# Mutations in a minibinder directed at an HPt domain-containing protein

The starting design was an 83-residue minibinder that rested its first and third helices against a largely helical site on the target, an HPt domain-containing protein from Eutreptiella gymnastica. All structures and outcomes described here were computed, and none was measured in an assay.

Target sequence: MGCGNSTAAEPESKPAPQGGAIPQNRTAQEKMNVPAGQMTVDNAFQQLGLGEKPVINESMAMDQVNDNVELLQDLNNMLFDAIKKDCAEINRSYSESDYFRLWKAAHSLKGAMSNLGIMRYAAVCKAIEECGKSLEAAVAAARAAAGDAPTEDDNLEKKLEDERHKLGVYIELLAQQETEYRQHYAAFEKRVLEAAPKKQ

Starting design: SEEEEKQRKTLRRAFRIVYNIVYMEIAVHDDDGDGDDSFEAIEEIEELREEFEDAYENGDSVEELEELYQELIRIFREFVRRQ

The two are predicted to dock like this:
């Protein structure tokens, strides 16, 4: 029998983690299989693997600008402006359920952040983009369908609402990651400026 | 010199990175109620890109390339100030 394939459909208890023949499977599935409607910021952070990424890959950022401090500052200031504009668009699009505009803005931010090594922020942008594309497609399919007989286990409205909840959690996580980016960049910039030759 | 050529290559890399970012920002926000502004912005940065690449291939100085780079940054900042 495949180990780890038992359907422990309702683990109600949280006993001490011994006695199970497959405790590793239970932990991995909990981490990977959080239902969309039950997503929280903390388990989204964990599920996206953000703890395994730097907030800023500083060596990559410096390599992109060939150690030019003024260029580094220009590019990060540009990214702050992009955050302001695109996050406003993401929030507006979310409230209007305009998933097309939402995922396009997330896609733009993802590309910009990746170019300068802003790793955690970019990963959340990618998640927002993917979730927005999924919602856009599901809404379009629902409108186009003449109403095929759904399976008895298929609750389209529930699935859409759960996916929208997950998107909202990712947007909240994005705001947390903006705060982390700004804080880490300020410290990074300070170190780079203190290491620079004299300024006249 | 070797240092100047390194700086020229760095600036070209930076220009191309910024260009892609600016282009995507304009394209993503192209559907506001005034598409003419986005089309004009795209044309402006495409002309600037051609000017930069020509200047680079002609051996223009770091200072001249920097001016074109800063113009791209200015265009981005003006576009972002629009809602």

Binder helix 1 ran from target Gln64, Val65 and Asn66, past Leu71 and Met78, to Lys85, Asp86 and Glu89, also touching target residues between Lys104 and Asn115. Helix 3 lay along target Leu71, Asp74, Met78, Asp81 and Lys85. Each mutant was made from, and compared with, the working design, meaning the best one up to that point.

## 1. A14V

Binder Ala14, in helix 1, rested against target Leu71. Given A14V, the mutant was expected to far surpass the starting design in binding. Valine reached target Val65 and Leu75 as well as Leu71, and its extra methyl groups probably filled a hydrophobic hollow that alanine had left open. Hydrogen bonds also appeared from binder Arg13 to the backbone of target Gln64 and from binder Tyr69 to target Asp74. This mutant became the working design.

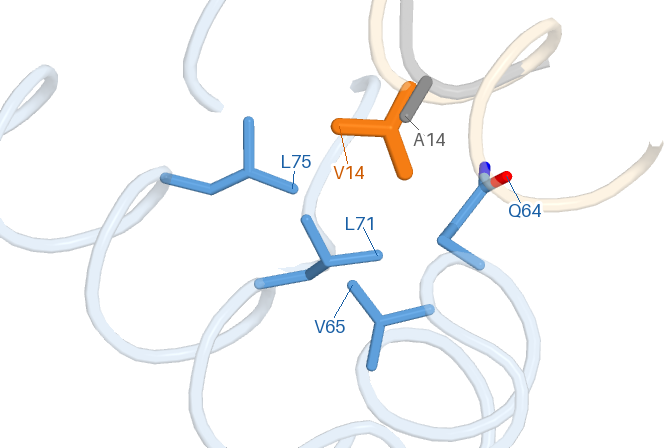
A14V beside target Gln64, Val65, Leu71 and Leu75, with the old side chain gray, the new one orange and target residues blue. The close-ups each come from a single predicted structure, whose polar contacts are dashed; the discussion ignores those that don't recur across predictions.

## 2. F76Y

Binder Phe76, in helix 3, lay against target Met78 and Asp81. With F76Y, the complex was predicted to form much less readily. Tyrosine kept Met78 but lost Asp81, as did binder Val80. The added hydroxyl may have been hard to accommodate where the plain ring had fitted closely.

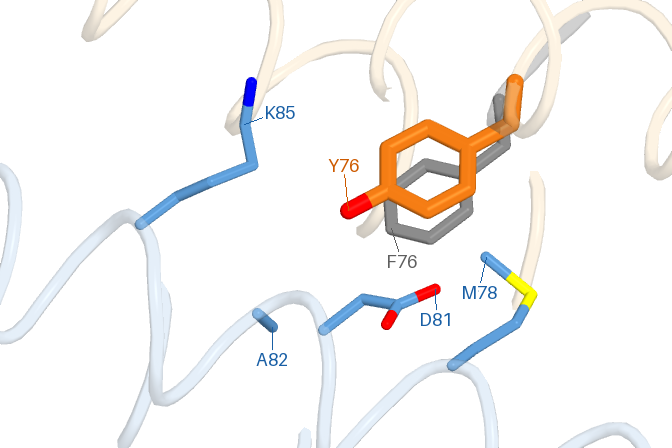
F76Y with target Met78, Asp81, Ala82 and Lys85.

## 3. I21L+I73V

Binder Ile21 (helix 1) and Ile73 (helix 3) both contacted target Met78, and Ile21 also met target Ala112. Predicted affinity for I21L+I73V was essentially unaltered. Leu21 only grazed target Met78, Leu79, Ala82 and Ala112, while Val73 stayed on Met78. Both positions remained hydrophobic, which may explain the tolerance, even though binder Tyr69 lost its contact with target Asp74. Neither mutation was kept.

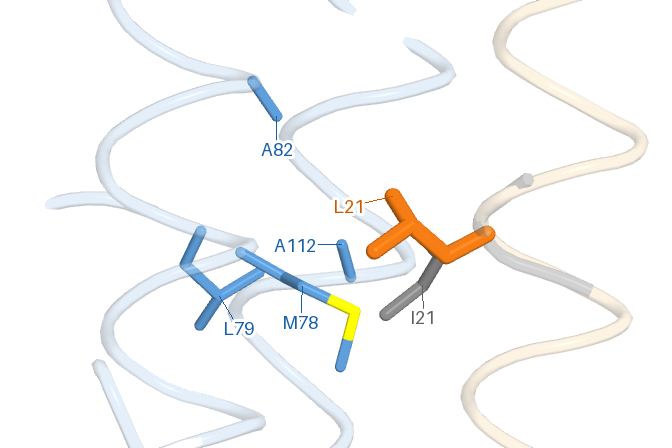
I21L with target Met78, Leu79, Ala82 and Ala112.

## 4. E3D

Binder Glu3, near the start of helix 1, had no lasting contact with the target. With E3D, the modelled hold on the target was about the same. Aspartate preserved the charge and likewise found no partner, so there was probably little to gain or lose.

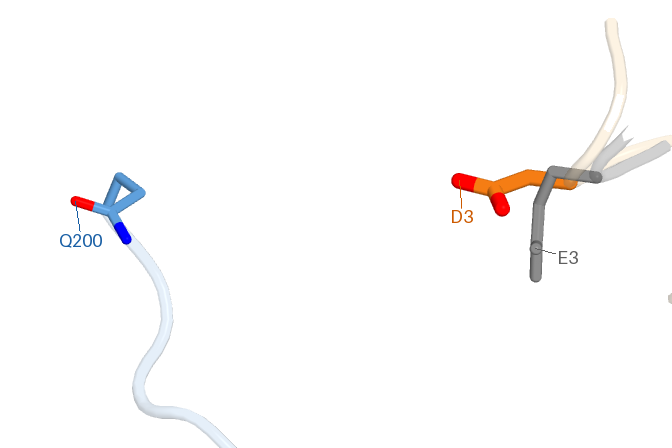
E3D with target Gln200.

## 5. R13S

Binder Arg13, in helix 1, hydrogen-bonded to the backbone of target Asp63 and Gln64. In predicted binding, the R13S mutant was severely impaired. Serine made no stable contact and was presumably too short to reach the backbone carbonyls available to arginine's guanidinium group. A new salt bridge between binder Glu25 and target Lys85 did not compensate.

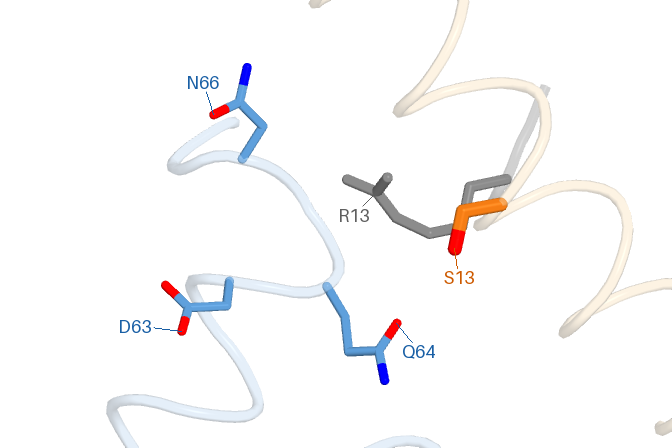
R13S with target Asp63, Gln64 and Asn66.

## 6. E3D+Q83M

Binder Glu3 had no steady partner, whereas Gln83, the binder's last residue, leaned on target Lys85. E3D+Q83M was predicted to be roughly neutral for binding. Asp3 stayed free and Met83 merely brushed Lys85, suggesting that this terminal contact contributed little. The working design was retained.

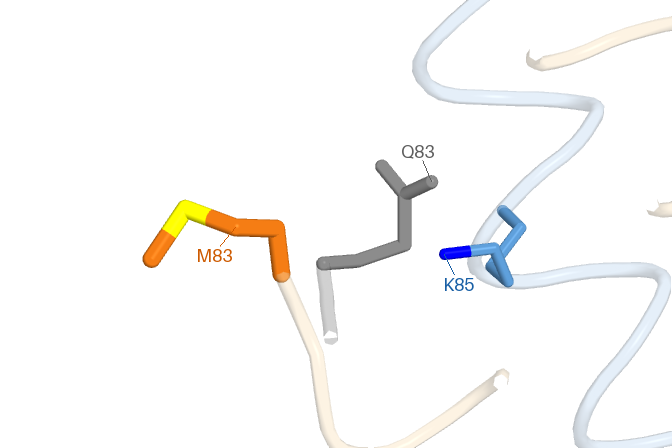
Q83M with target Lys85.

## 7. E3Q+K6R

In helix 1, binder Glu3 was unengaged and Lys6 only skimmed target Asn66. Given E3Q+K6R, the mutant was expected to roughly equal the working design in binding. Gln3 found no partner, and Arg6 touched Asn66 as lightly as lysine had. Both apparently sat too far toward the edge of the interface to matter.

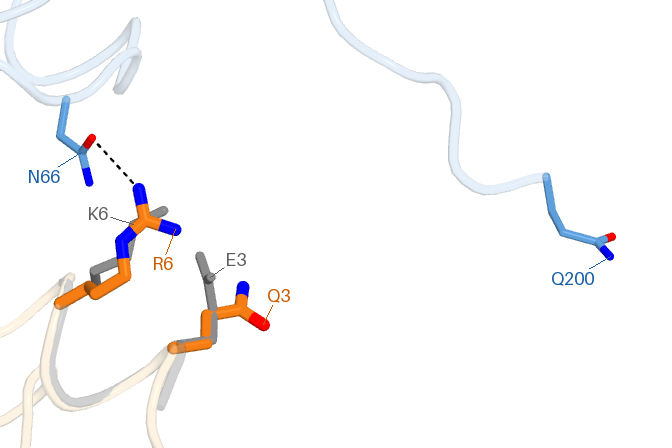
K6R and E3Q with target Asn66 and Gln200.

## 8. Y19F

Binder Tyr19 belonged to helix 1 but made no sustained contact with the target. With Y19F, the complex was predicted to form about as readily. Phenylalanine made none either, so the missing hydroxyl had probably played no part in the interface.

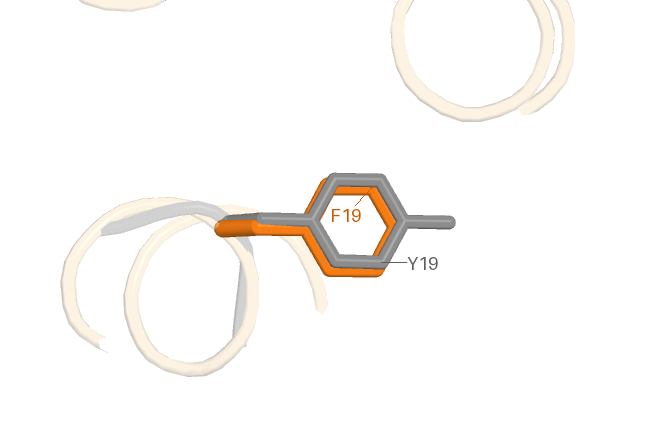
Y19F, with no target residue near enough to be drawn.

## 9. E3H

The mutation E3H placed an imidazole ring at the position of the unpartnered binder Glu3. Computed affinity was practically unaltered. Histidine also failed to engage the target, in keeping with the indifference seen with aspartate and glutamine.

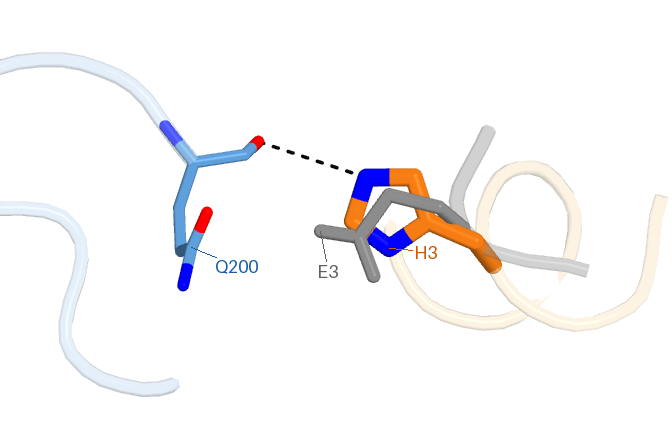
E3H with target Gln200.

## 10. F76L

F76L exchanged the ring of binder Phe76, which spanned target Met78 and Asp81, for a branched aliphatic chain. The modelled hold on the target loosened greatly. Leucine touched only Met78, and binder Tyr69 no longer packed against target Asp74. Hydrophobicity alone seemed insufficient without phenylalanine's shape and reach.

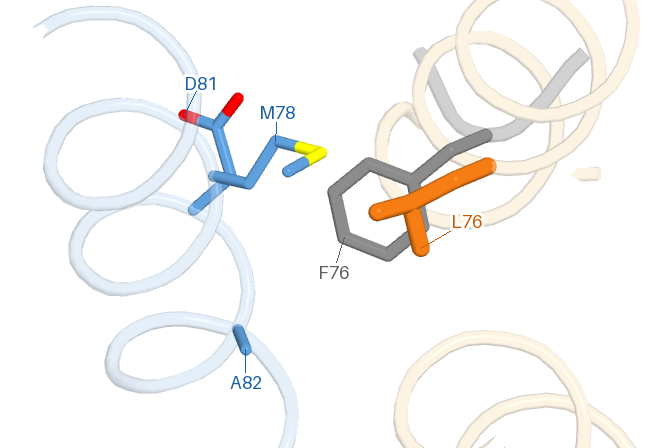
F76L with target Met78, Asp81 and Ala82.

## 11. K6R+R13L

Binder Lys6 lightly touched target Asn66, and binder Arg13 bonded to the backbone of target Asp63 and Gln64. In predicted binding, the K6R+R13L mutant was strongly impaired. The binder shifted, with Arg6 forming a backbone hydrogen bond with Asn66 and Leu13 settling against target Gln64, Val65, Leu75 and Asn115. Binder Ile17 and Asn20 gained contacts, but binder Thr10 left target Val65 and Asn66, and binder Val14 left target Leu75. Since K6R had been tolerated alongside E3Q, the likelier cause was the loss of Arg13's hydrogen bonds, which leucine's side chain could not supply.

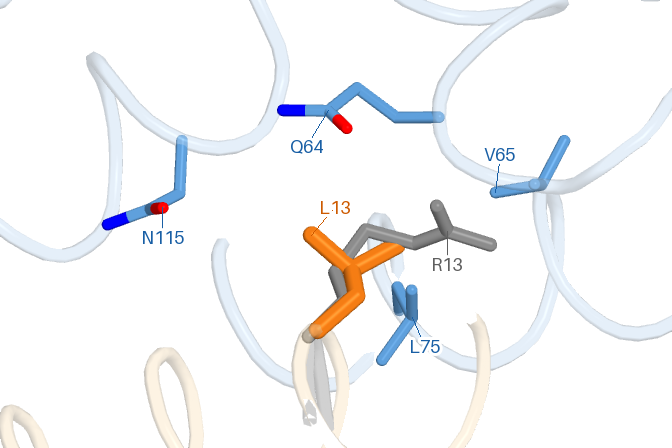
R13L with target Gln64, Val65, Leu75 and Asn115, the old binder laid onto the new pose.

## 12. D30G+F76R

Binder Asp30 sat in a loop without a steady target contact, while binder Phe76 covered target Met78 and Asp81. D30G+F76R was predicted to be highly detrimental to binding. Gly30 remained unengaged. Arg76 kept Met78 and formed a salt bridge with Asp81, but binder Tyr69 parted from target Asp74. The earlier results at position 76 suggested that the ion pair could not replace the ring's fit, although an effect of glycine on the loop could not be excluded.

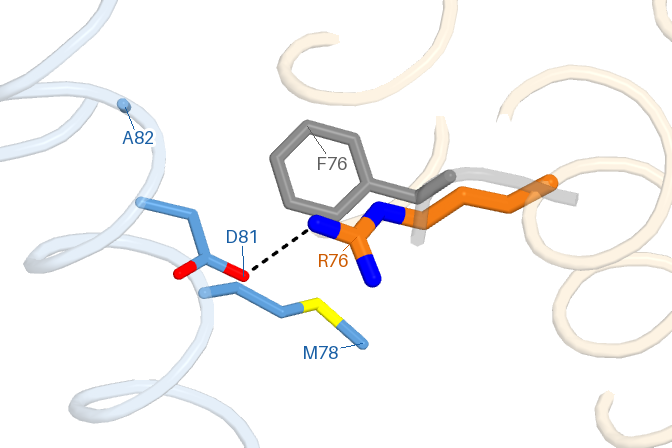
F76R with target Met78, Asp81 and Ala82.

## 13. Q83W

The terminal binder Gln83 rested on target Lys85. Given Q83W, the mutant was expected to bind about as well as the working design. Tryptophan formed no persistent contact, and binder Glu25 gained a salt bridge with Lys85. As with methionine, the end of the chain appeared dispensable to the interface.

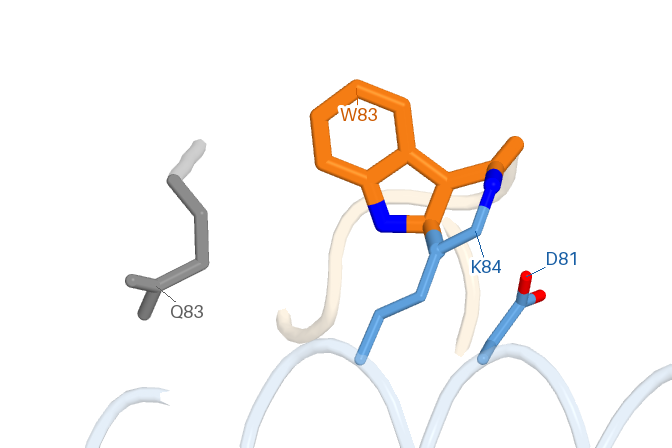
Q83W with target Asp81 and Lys84, the old binder laid onto the new pose.

## 14. F76I

F76I introduced a β-branched side chain where binder Phe76 met target Met78 and Asp81. The complex was predicted to form far less readily. Isoleucine retained only Met78, and added packing of binder Lys6 on target Asn66 did not offset this. Like tyrosine, leucine and arginine, it failed to pack against Asp81, pointing to a site closely matched to phenylalanine.

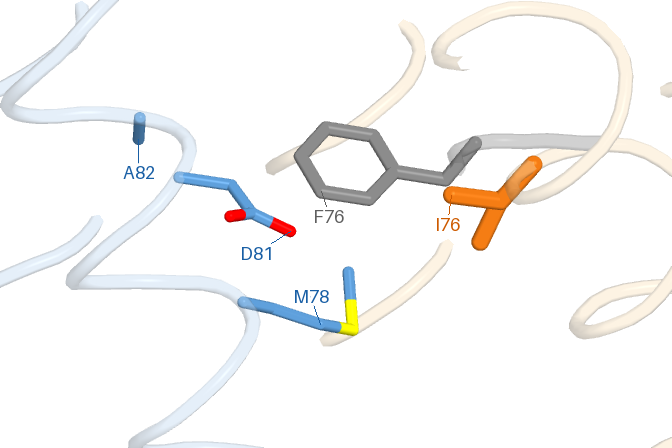
F76I with target Met78, Asp81 and Ala82.

## 15. E25V+Q70K

Binder Glu25, in helix 1, hydrogen-bonded to target Ser108 but lay near the like-charged target Asp86. Binder Gln70, in helix 3, made glancing contact with target Asp74. Predicted affinity for E25V+Q70K was improved. Val25 nestled against target Ala82 and Lys85, whereas Lys70 had no steady partner. Binder His29 gained a hydrogen bond to the Lys85 backbone, and binder Phe76 reached Ala82. Trading repulsion for nonpolar packing plausibly helped, as might removing a carboxylate and adding a lysine near an acidic surface, but neither mutation was tested alone. Both were carried forward.

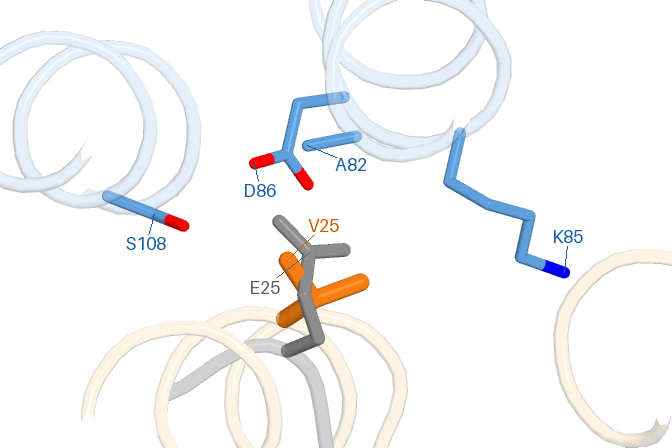
E25V with target Ala82, Lys85, Asp86 and Ser108.

## Final design and the target's preferences

The best design overall was A14V+E25V+Q70K, which had a confidently modelled interface and was predicted to bind far better than the starting design.

Final sequence: SEEEEKQRKTLRRVFRIVYNIVYMVIAVHDDDGDGDDSFEAIEEIEELREEFEDAYENGDSVEELEELYKELIRIFREFVRRQ

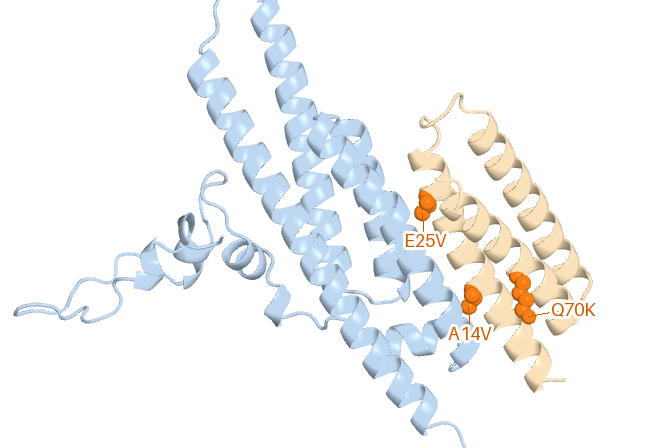
The final complex, with the target pale blue, the binder pale orange and side chains that differ from the start as orange spheres.

The predictions favored valine over alanine at binder position 14, against target Val65, Leu71 and Leu75. They favored arginine at 13, to hydrogen-bond with the backbone of target Asp63 and Gln64, and phenylalanine at 76, across target Met78, Asp81 and Ala82. Binder Val18 and Ile21 completed the hydrophobic cover of target Met78, with binder His29 and Tyr69 bonding to target Asp86 and Asp74, respectively. Valine at binder position 25 was favored over glutamate, though only in combination with Lys70.

The substitutions tried at binder positions 3, 19 and 83 made little predicted difference. The predictions argued against serine or leucine at 13, against every replacement tried for Phe76 and, more tentatively, against an acidic side chain beside target Asp86.